Design review of a minibinder against a HAD-IIIA family hydrolase

The target was a HAD-IIIA family hydrolase, or possibly one domain of it. Its binding site comprised an exposed strand, the neighbouring loops and one face of a helix.

Target sequence: MPILAESDFSRRAAELEWILCDADGVLTDGGLYYDRRGHNQLRFDARDGLGLKLAQLAGLKVGILSGRDSAALERRASELKLEFLAMGVADKRAGLETFLTRHNTVARRIAYVGDDLPDLVVLGQCGLSFAPADAAQEVRDVVHRVLDNPGGHGAVREMVELVLRARGDWDQLFSRFTFDS

Starting binder, 92 residues: HLSEEELKKLHKELADRAKAKMKEKRPDIEVIPTPTAPRYLVLGFFKGNVMRQFQAFAKDDGTFKILYIKGGEKFEVPEEDIVDTAIELLDS

A model of the two together, with the target as the first chain:
């Protein structure tokens, strides 16, 4: 994938309606933990949570497209009041197509962050594509931006900041955390 | 064996049966069919903003092999059990 010029990145960022994230290796570090009953446990980064809330405040909708089903993931999506959660998605191409139909939108209006081979079919279609620093090589080779932070350790927060700055939304949102906000 | 027109008809019929049964049992759950290949139909089941996915493969005899994921593993389900299984996954 050719590197985008800064103006092309900003143009694409301005057209976004959605941020969609993979969960494993993106919102998490890829670690899979099970309790004694076999229930999956996930660790999420608080920085990503605030990042996603900032995206929502800027008018972007946020969703998750996950091949895994997990009560922890559902709880996290609920806490953040995400606009979409897909779990148990065996075929991410089909999952994306179902999403586009349900929300009457197009892939060009989506920013997607993914870390591994199943994400390639989504990354190749979306308006802006991102990978965490520790994503698979094949994913890092094709995305518009490889993030400095690894999955589950601020990668999604970093991606949101890049998008919001490119849209010109960052300073307005930052002012909400100052003395006179 | 089955033409593309016959496969489209089979997909529509499966989707319509699933929609009708879900409307009867849980009208709050939306069923969205997405054909992905001539023999493959994906059924997305939405409870509010949460979706679960089933993949249906049309066989030459006009029936379907239907798969879903639970706990990271693939399972096969008979057509008559799709709606109850989707409800269970969404309510869990």
């Amino acid at each position: 994938m050719p590197i985008l010029a800064e103006s092309d990145f900003s143009r694409r960022a301005a057209e976004l309606e959605w941020i969609l994230c993979d969960a494993d290796g993106v919102l998490t570090d890829g670690g899979l933990y099970y309790d004694r009953r076999g229930h999956n446990q996930l660790r999420f980064d608080a920085r990503d949570g605030l990042g996603l809330k900032l995206a929502q405040l800027a008018g972007l909708k946020v969703g998750i497209l996950s091949g895994r089903d997990s009560a922890a993931l559902e709880r996290r999506a609920s806490e953040l009041k995400l606009e979409f959660l897909a779990m148990g998605v065996a075929d991410k191409r089909a999952g994306l197509e179902t999403f586009l139909t349900r929300h009457n939108t197009v892939a060009r209006r989506i920013a997607y962050v993914g870390d591994d081979l199943p994400d390639l079919v989504v990354l190749g279609q979306c308006g802006l594509s991102f990978a965490p620093a520790d994503a698979a090589q094949e994913v890092r080779d094709v995305v518009h931006r490889v993030l400095d932070n690894p999955g589950g350790h601020g990668a999604v927060r970093e991606m949101v900041e890049l998008v919001l700055r490119a849209r010109g939304d960052w300073d307005q949102l930052f002012s909400r955390f100052t003395f006179d906000s | 064996h089955l033409s593309e027109e016959e496969l489209k008809k089979l997909h529509k019929e499966l989707a319509d049966r699933a929609k009708a049964k879900m409307k009867e049992k849980r009208p709050d759950i939306e069923v969205i069919p997405t054909p992905t290949a001539p023999r493959y139909l994906v059924l997305g089941f939405f409870k509010g903003n949460v979706m679960r996915q089933f993949q249906a493969f049309a066989k030459d005899d006009g029936t379907f092999k239907i798969l879903y994921i639970k706990g990271g593993e693939k399972f096969e389900v008979p057509e008559e059990d799709i709606v109850d299984t989707a409800i269970e996954l969404l309510d869990s």

All structures and binding outcomes here were predicted by computer, not measured.

The binder's third strand initially paired with the target's backbone at Leu85 and Met87, while side chains from its sheet covered the target helix from Ala94 to Arg102. Target Asp69 and Asp91 lay in the nearby loops. Every mutation was made in the binder, and each variant was built on and compared with the best design so far.

Variant 1. Incorporating aspartate in place of Ile32 and leucine in place of Lys74 was predicted to reduce affinity sharply. Ile32, on the first strand, had rested against target Thr98 and Arg102. Aspartate exchanged that packing for a salt bridge to Arg102, and binder Met51 also lost contact with Thr98. Position 74, on the fifth strand, had little contact before or after. Lost packing seemed the likelier cause, though the mutations were not separated. Neither was kept.

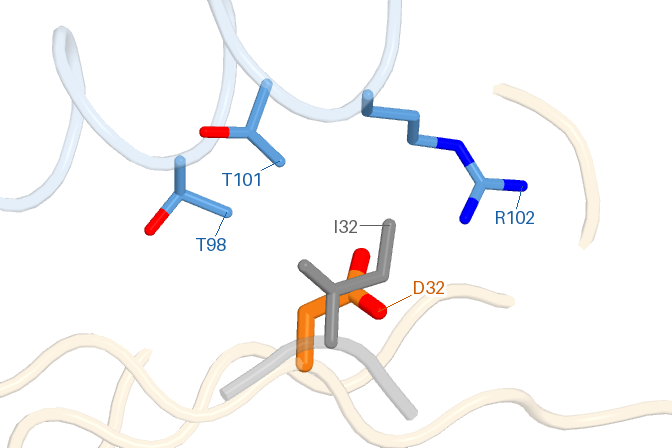
Aspartate (orange) in place of Ile32 (gray), with target Thr98, Thr101 and Arg102 in blue. Dashes in these pictures mark polar contacts in a single prediction; the text follows the consensus of the predictions, so the two can differ.

Variant 2. Modelling valine in place of Thr34 and glutamate in place of Gln55 suggested better binding. On the first strand, valine replaced threonine's hydrogen bond to target Thr98 with packing and stayed against Glu97. Its similar size and nonpolar surface may have suited the methyl group of Thr98. Position 55, on the third strand, only grazed target Ala90 and Asp91 either way. Binder Ile32 reached target Thr101, while binder Gln53 lost its hydrogen bonds to the target backbone. Both mutations were carried forward, their separate effects unknown.

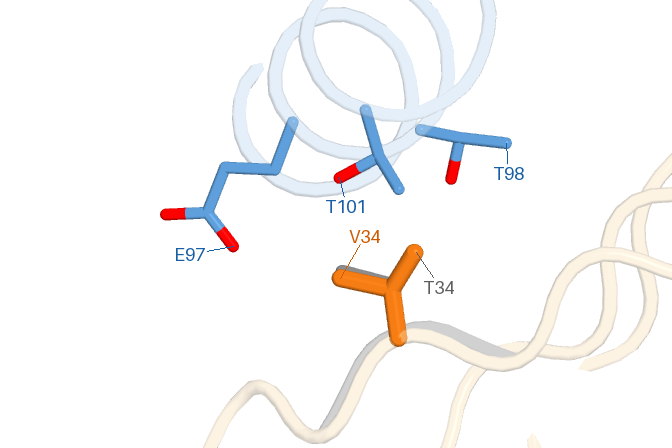
Valine in place of Thr34, with target Glu97, Thr98 and Thr101.

Variant 3. Applied to the best design so far, serine in place of Ile32 disfavored predicted binding. Isoleucine had covered target Thr98, Thr101 and Arg102, whereas the small, polar serine scarcely reached Thr98. Binder Gly72 also lost its backbone hydrogen bond to target Asp69. This single mutation suggested that position 32 needed nonpolar bulk, and isoleucine stayed.

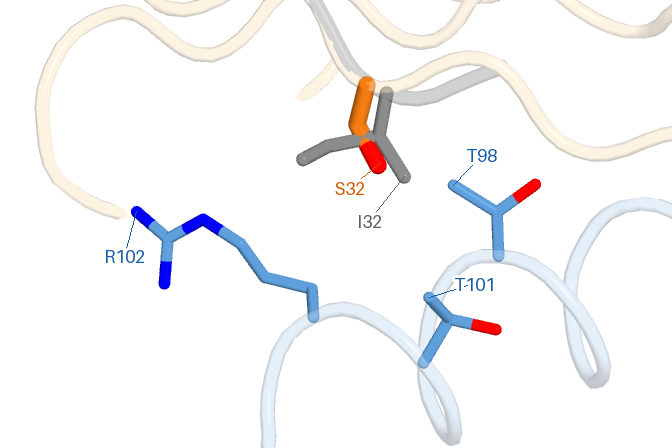
Serine in place of Ile32, with target Thr98, Thr101 and Arg102.

Variant 4. Here, valine in place of Ala18 and lysine in place of Ala37 left the modelled binder about as sticky toward the target as before. Neither position, in the first helix and first strand respectively, held a lasting target contact with either side chain, which probably explained the indifference. Neither mutation was kept.

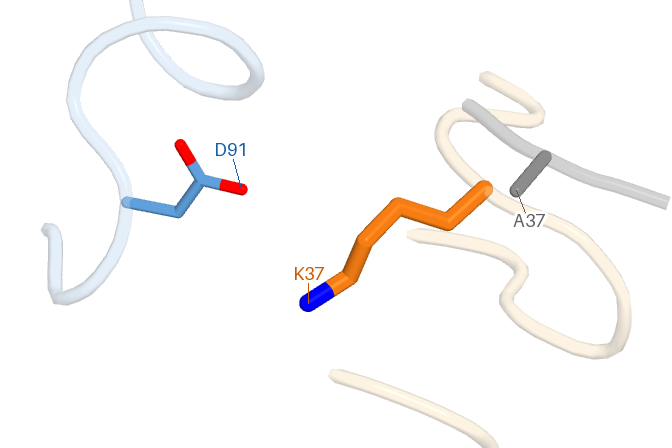
Lysine in place of Ala37, with target Asp91.

Variant 5. Introducing serine in place of Phe46 and lysine in place of Gly72 greatly reduced computed affinity. The Phe46 ring, on the second strand, had lain against target Phe84, Thr98 and Arg102. Serine touched and hydrogen-bonded to Arg102 alone. Loop position 72 lost its backbone hydrogen bond to target Asp69, although binder Tyr68 and Lys70 picked up that residue. Packing on target Glu83, Gly88 and Val89 was also lost. Removing either the ring or the flexible glycine could have been responsible, and both mutations were dropped.

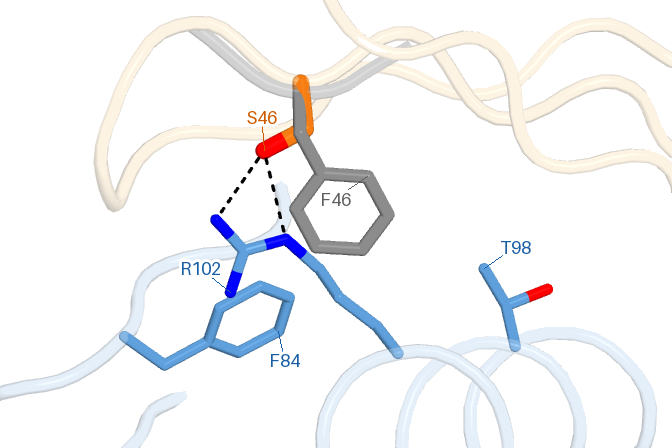
Serine in place of Phe46, with target Phe84, Thr98 and Arg102.

Variant 6. Predictions for arginine in place of Gln53 and tyrosine in place of Lys70 suggested far poorer binding. Gln53, on the third strand, had leaned on target Val89, while Lys70, on the fourth, had only brushed target Asp69. The variant could not be placed reliably on the target, so no new contacts were available to explain the result. It was discarded.

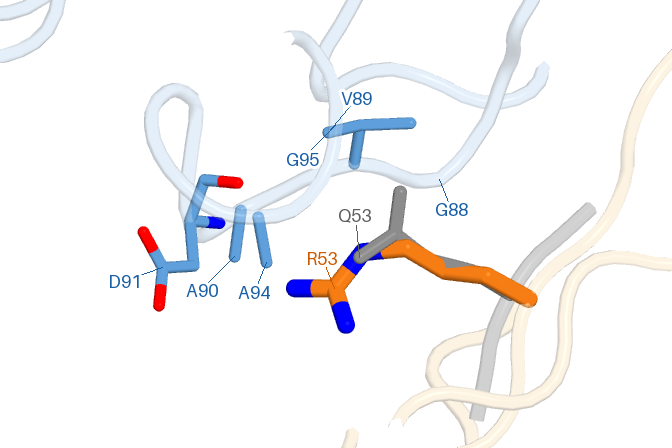
Arginine in place of Gln53, with target Val89, Ala90, Asp91 and Ala94.

Variant 7. On the best design so far, lysine in place of Phe46 strongly disfavored modelled binding. Lysine still lay against target Phe84 and Arg102, but it lost Thr98 and brought a positive charge close to the arginine. Binder Gly48 also lost its backbone hydrogen bond to Arg102. Since both serine and lysine gave up the ring's packing, that loss was a plausible common cause, with repulsion an added burden here. Phenylalanine stayed.

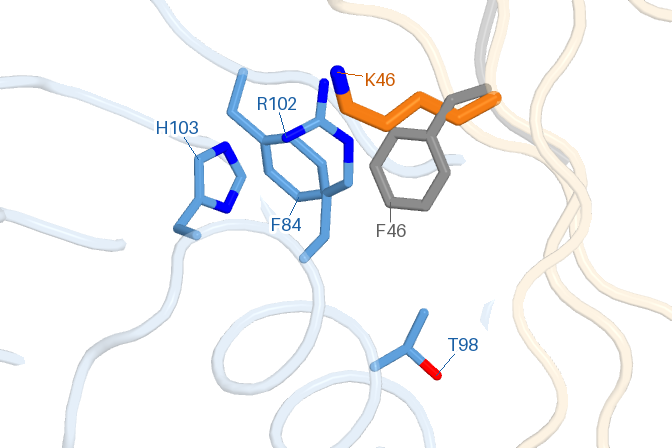
Lysine in place of Phe46, with target Phe84, Thr98, Arg102 and His103.

Variant 8. In this variant, arginine in place of Phe46 and tyrosine in place of Asn49 were predicted to make the binder far less sticky. Asn49, in the loop before the third strand, had touched target Glu83 and hydrogen-bonded to the backbone of Leu82 and Leu85. No dependable bound arrangement emerged. Arginine may have repeated lysine's problems beside target Arg102, but a cost from tyrosine could not be excluded. Neither was kept.

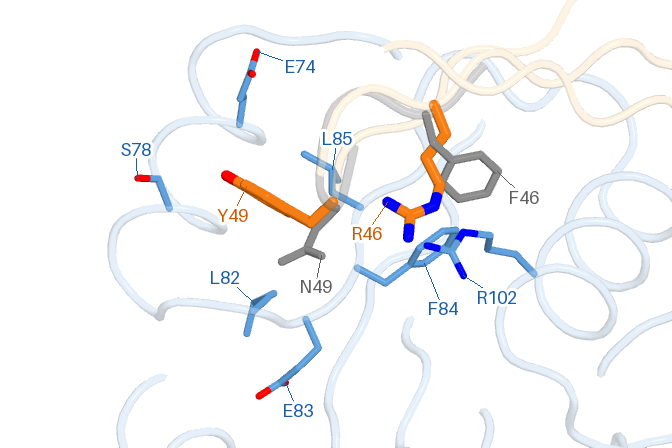
Tyrosine in place of Asn49 and arginine in place of Phe46, with target Leu82 to Leu85 and Arg102.

Variant 9. Incorporating glutamine in place of Leu41 and serine in place of Gly44 boosted predicted affinity. Both sat on the second strand, where position 41 had no stable target contact before or after. Glycine had hardly reached target Thr98, whereas serine packed against it and formed a hydrogen bond, plausibly filling a gap beside its hydroxyl. Among other shifts, binder Tyr40 gained a hydrogen bond to target Asp91, and binder Val34 took over from Thr36 against target Ala94. Serine was the likelier contributor but was not tested alone. Both mutations were carried forward.

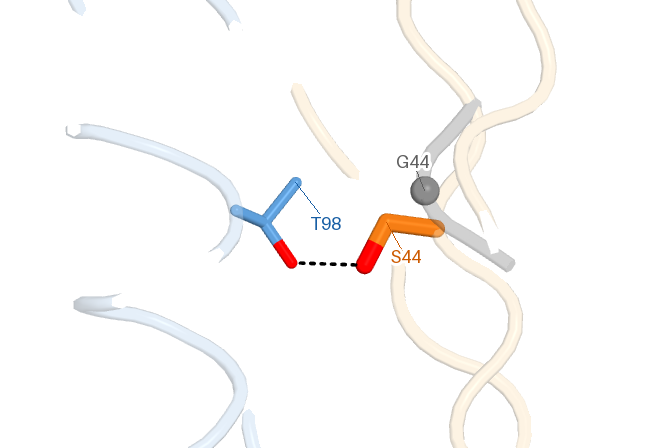
Serine in place of Gly44, with target Thr98.

Variant 10. Modelling alanine in place of Met51 and glutamate in place of Gln53 pointed to poorer binding. Alanine preserved the third strand's backbone pairing and still touched target Ala86, but lost methionine's reach to Phe84 and Thr98. Binder Gln53 had by now regained its hydrogen bonds to the backbone of target Ala90 and Asp91. Glutamate, whose charged side chain cannot donate such bonds, kept only the contact with target Val89. Either loss could have mattered, and the variant was dropped.

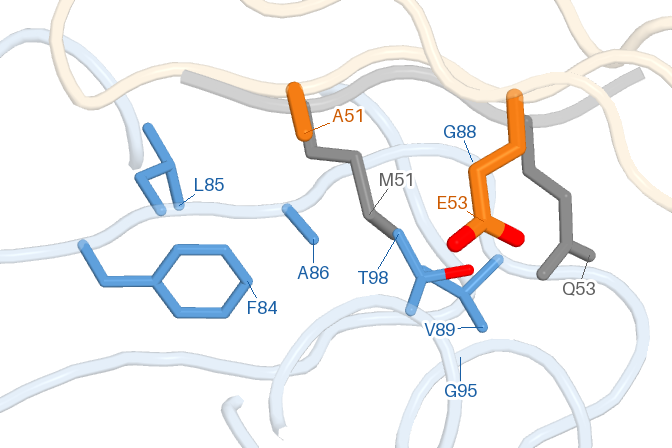
Alanine in place of Met51 and glutamate in place of Gln53, with target Phe84, Ala86, Val89 and Thr98.

Variant 11. Applied to the best design so far, glutamine in place of Glu30 was roughly neutral for predicted binding. This first-strand position traded a salt bridge with target Arg102 for a hydrogen bond, suggesting that an uncharged polar partner sufficed. Glutamate was retained.

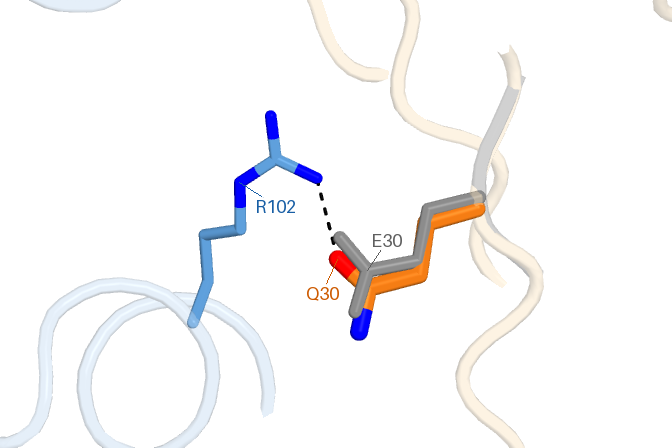
Glutamine in place of Glu30, with target Arg102.

Variant 12. Here, asparagine in place of Ser44 and alanine in place of Asn49 left computed stickiness about unchanged. Asparagine reproduced serine's packing and hydrogen bond with target Thr98. Alanine lost the contacts with target Leu82 and Glu83 but kept the backbone pairing with Leu85, perhaps the more important role of position 49. Binder Ile32 also slipped off target Arg102. Offsetting effects remained possible, and neither mutation was adopted.

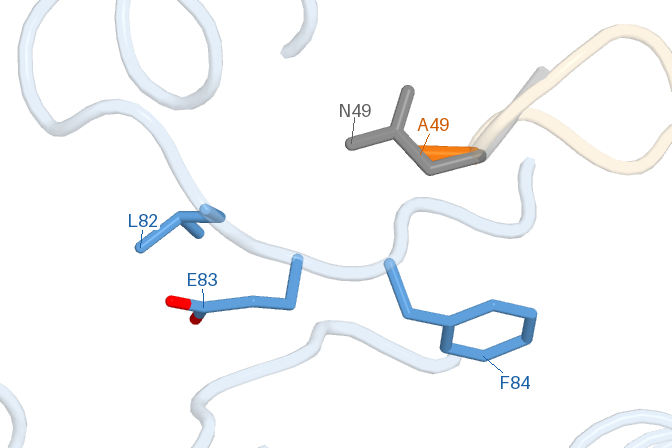
Alanine in place of Asn49, with target Leu82, Glu83 and Phe84.

Variant 13. Introducing isoleucine in place of Val50 and alanine in place of Ser92 was expected to leave affinity much the same. Valine, on the third strand, had rested on target Leu85, while isoleucine only skimmed Leu85 and Glu74. The binder's last residue grazed target Glu74 in both forms. These contacts appeared to tolerate modest changes, and the mutations were not kept.

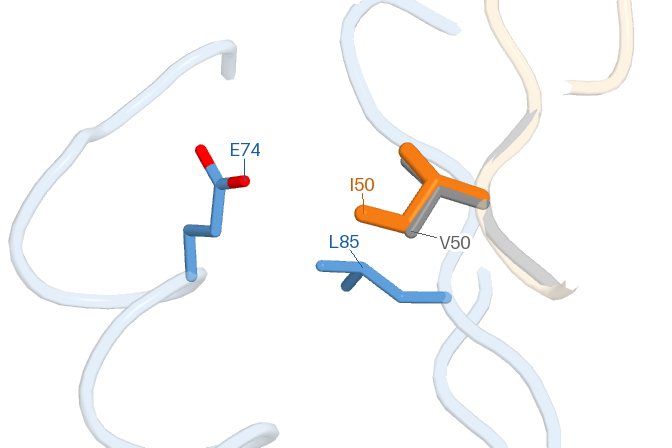
Isoleucine in place of Val50, with target Glu74 and Leu85.

Variant 14. The prediction for tyrosine in place of Gln53 suggested poorer binding. Tyrosine kept the contact with target Val89 and the hydrogen bonds to the Ala90 and Asp91 backbone, but no longer packed against Asp91. Binder Val34 and Glu55 lost packing on target Ala94 and Ala90, respectively, and binder Gly71 lost a backbone hydrogen bond with target Asp69. The bulky ring may have shifted the surrounding interface. Glutamine stayed.

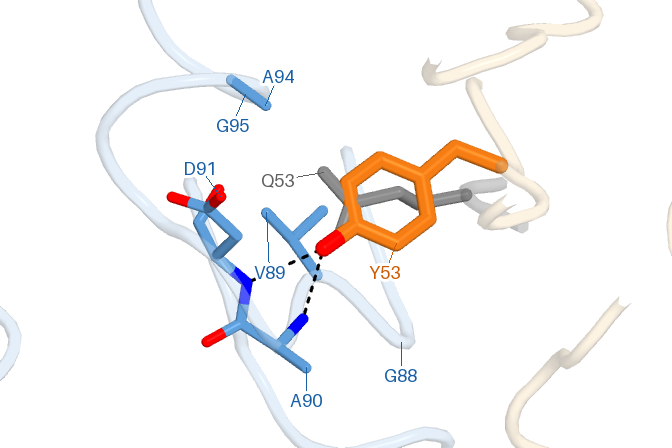
Tyrosine in place of Gln53, with target Val89, Ala90, Asp91 and Ala94.

Variant 15. Added to the best design so far, tyrosine in place of both Arg52 and Ile69 strongly disfavored computed binding. On the third strand, Tyr52 still touched target Met87 but replaced the salt bridge to target Asp69 with a hydrogen bond and packing. On the fourth, binder Tyr69 covered target Gly88 and Ala90 as isoleucine had, while binder Gln53 lost its hold on Ala90 and Asp91. Lost charge pairing, crowding or both could have explained the drop. Neither tyrosine was kept.

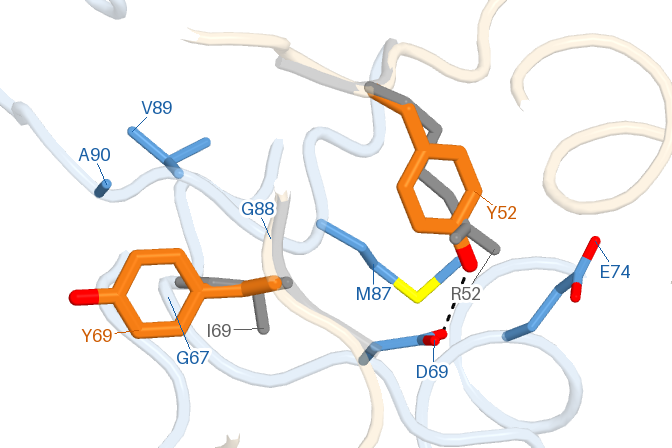
Tyrosines in place of Ile69 and Arg52, with target Asp69, Met87, Gly88 and Ala90.

Variant 16. In this variant, methionine in place of Thr36 rendered the modelled binder stickier toward the target. Threonine, on the first strand, had been in only glancing contact with target Asp91 and Ala94. The longer, flexible methionine lay across Arg93, Ala94 and Glu97, probably using the nonpolar stems of the charged residues. Binder Gln53 gained packing on target Ala94 and a hydrogen bond to Thr98, although binder Ile32, Val34 and Tyr40 each lost some packing. The mutation was kept.

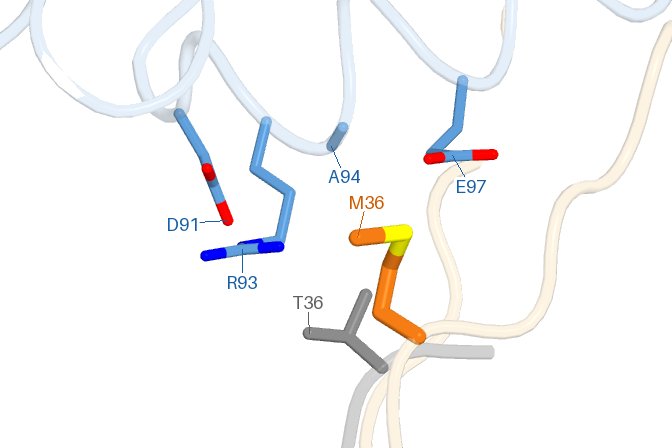
Methionine in place of Thr36, with target Asp91, Arg93, Ala94 and Glu97.

Variant 16 was the best design overall, with a confidently modelled interface and far better predicted binding than the start. It carried valine in place of Thr34, methionine in place of Thr36, glutamine in place of Leu41, serine in place of Gly44 and glutamate in place of Gln55.

Final sequence: HLSEEELKKLHKELADRAKAKMKEKRPDIEVIPVPMAPRYQVLSFFKGNVMRQFEAFAKDDGTFKILYIKGGEKFEVPEEDIVDTAIELLDS

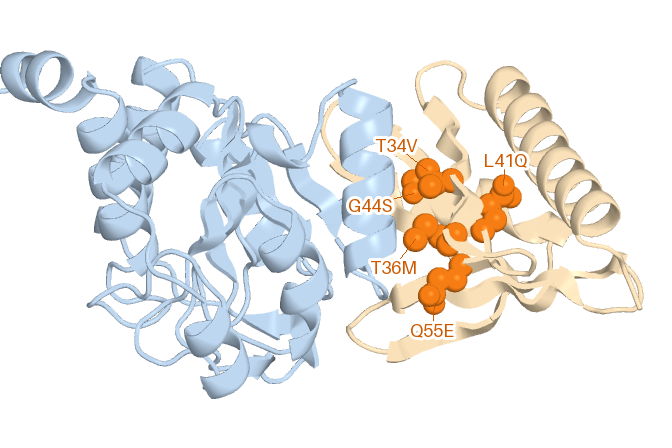
The final complex, with the target pale blue, the binder pale orange and side chains that differ from the start as orange spheres.

The predictions favored a binder that paired its backbone with target Leu85 and Met87 through positions 49 and 51, and covered the adjacent surface with nonpolar side chains. Single mutations supported binder Ile32, Met36 and Phe46, while support for Val34 and Met51 came from paired changes. The favored polar residues were glutamine at binder position 53 and, less certainly, a small hydrogen-bonding side chain at 44 facing target Thr98 and arginine at 52 facing target Asp69. Binder position 30 accepted glutamate or glutamine. Binder Glu55 ended near the like charge of target Asp91 and, like Gln41, had no established benefit of its own.

The predictions argued against small polar residues at binder position 32 and against replacing the ring at 46 with a small or positive side chain. Designs with arginine, glutamate or tyrosine at 53 also fell behind, though only tyrosine was tested alone. Around target Arg102, the predictions favored designs that preserved nonpolar packing over those that traded it for a new salt bridge or hydrogen bond.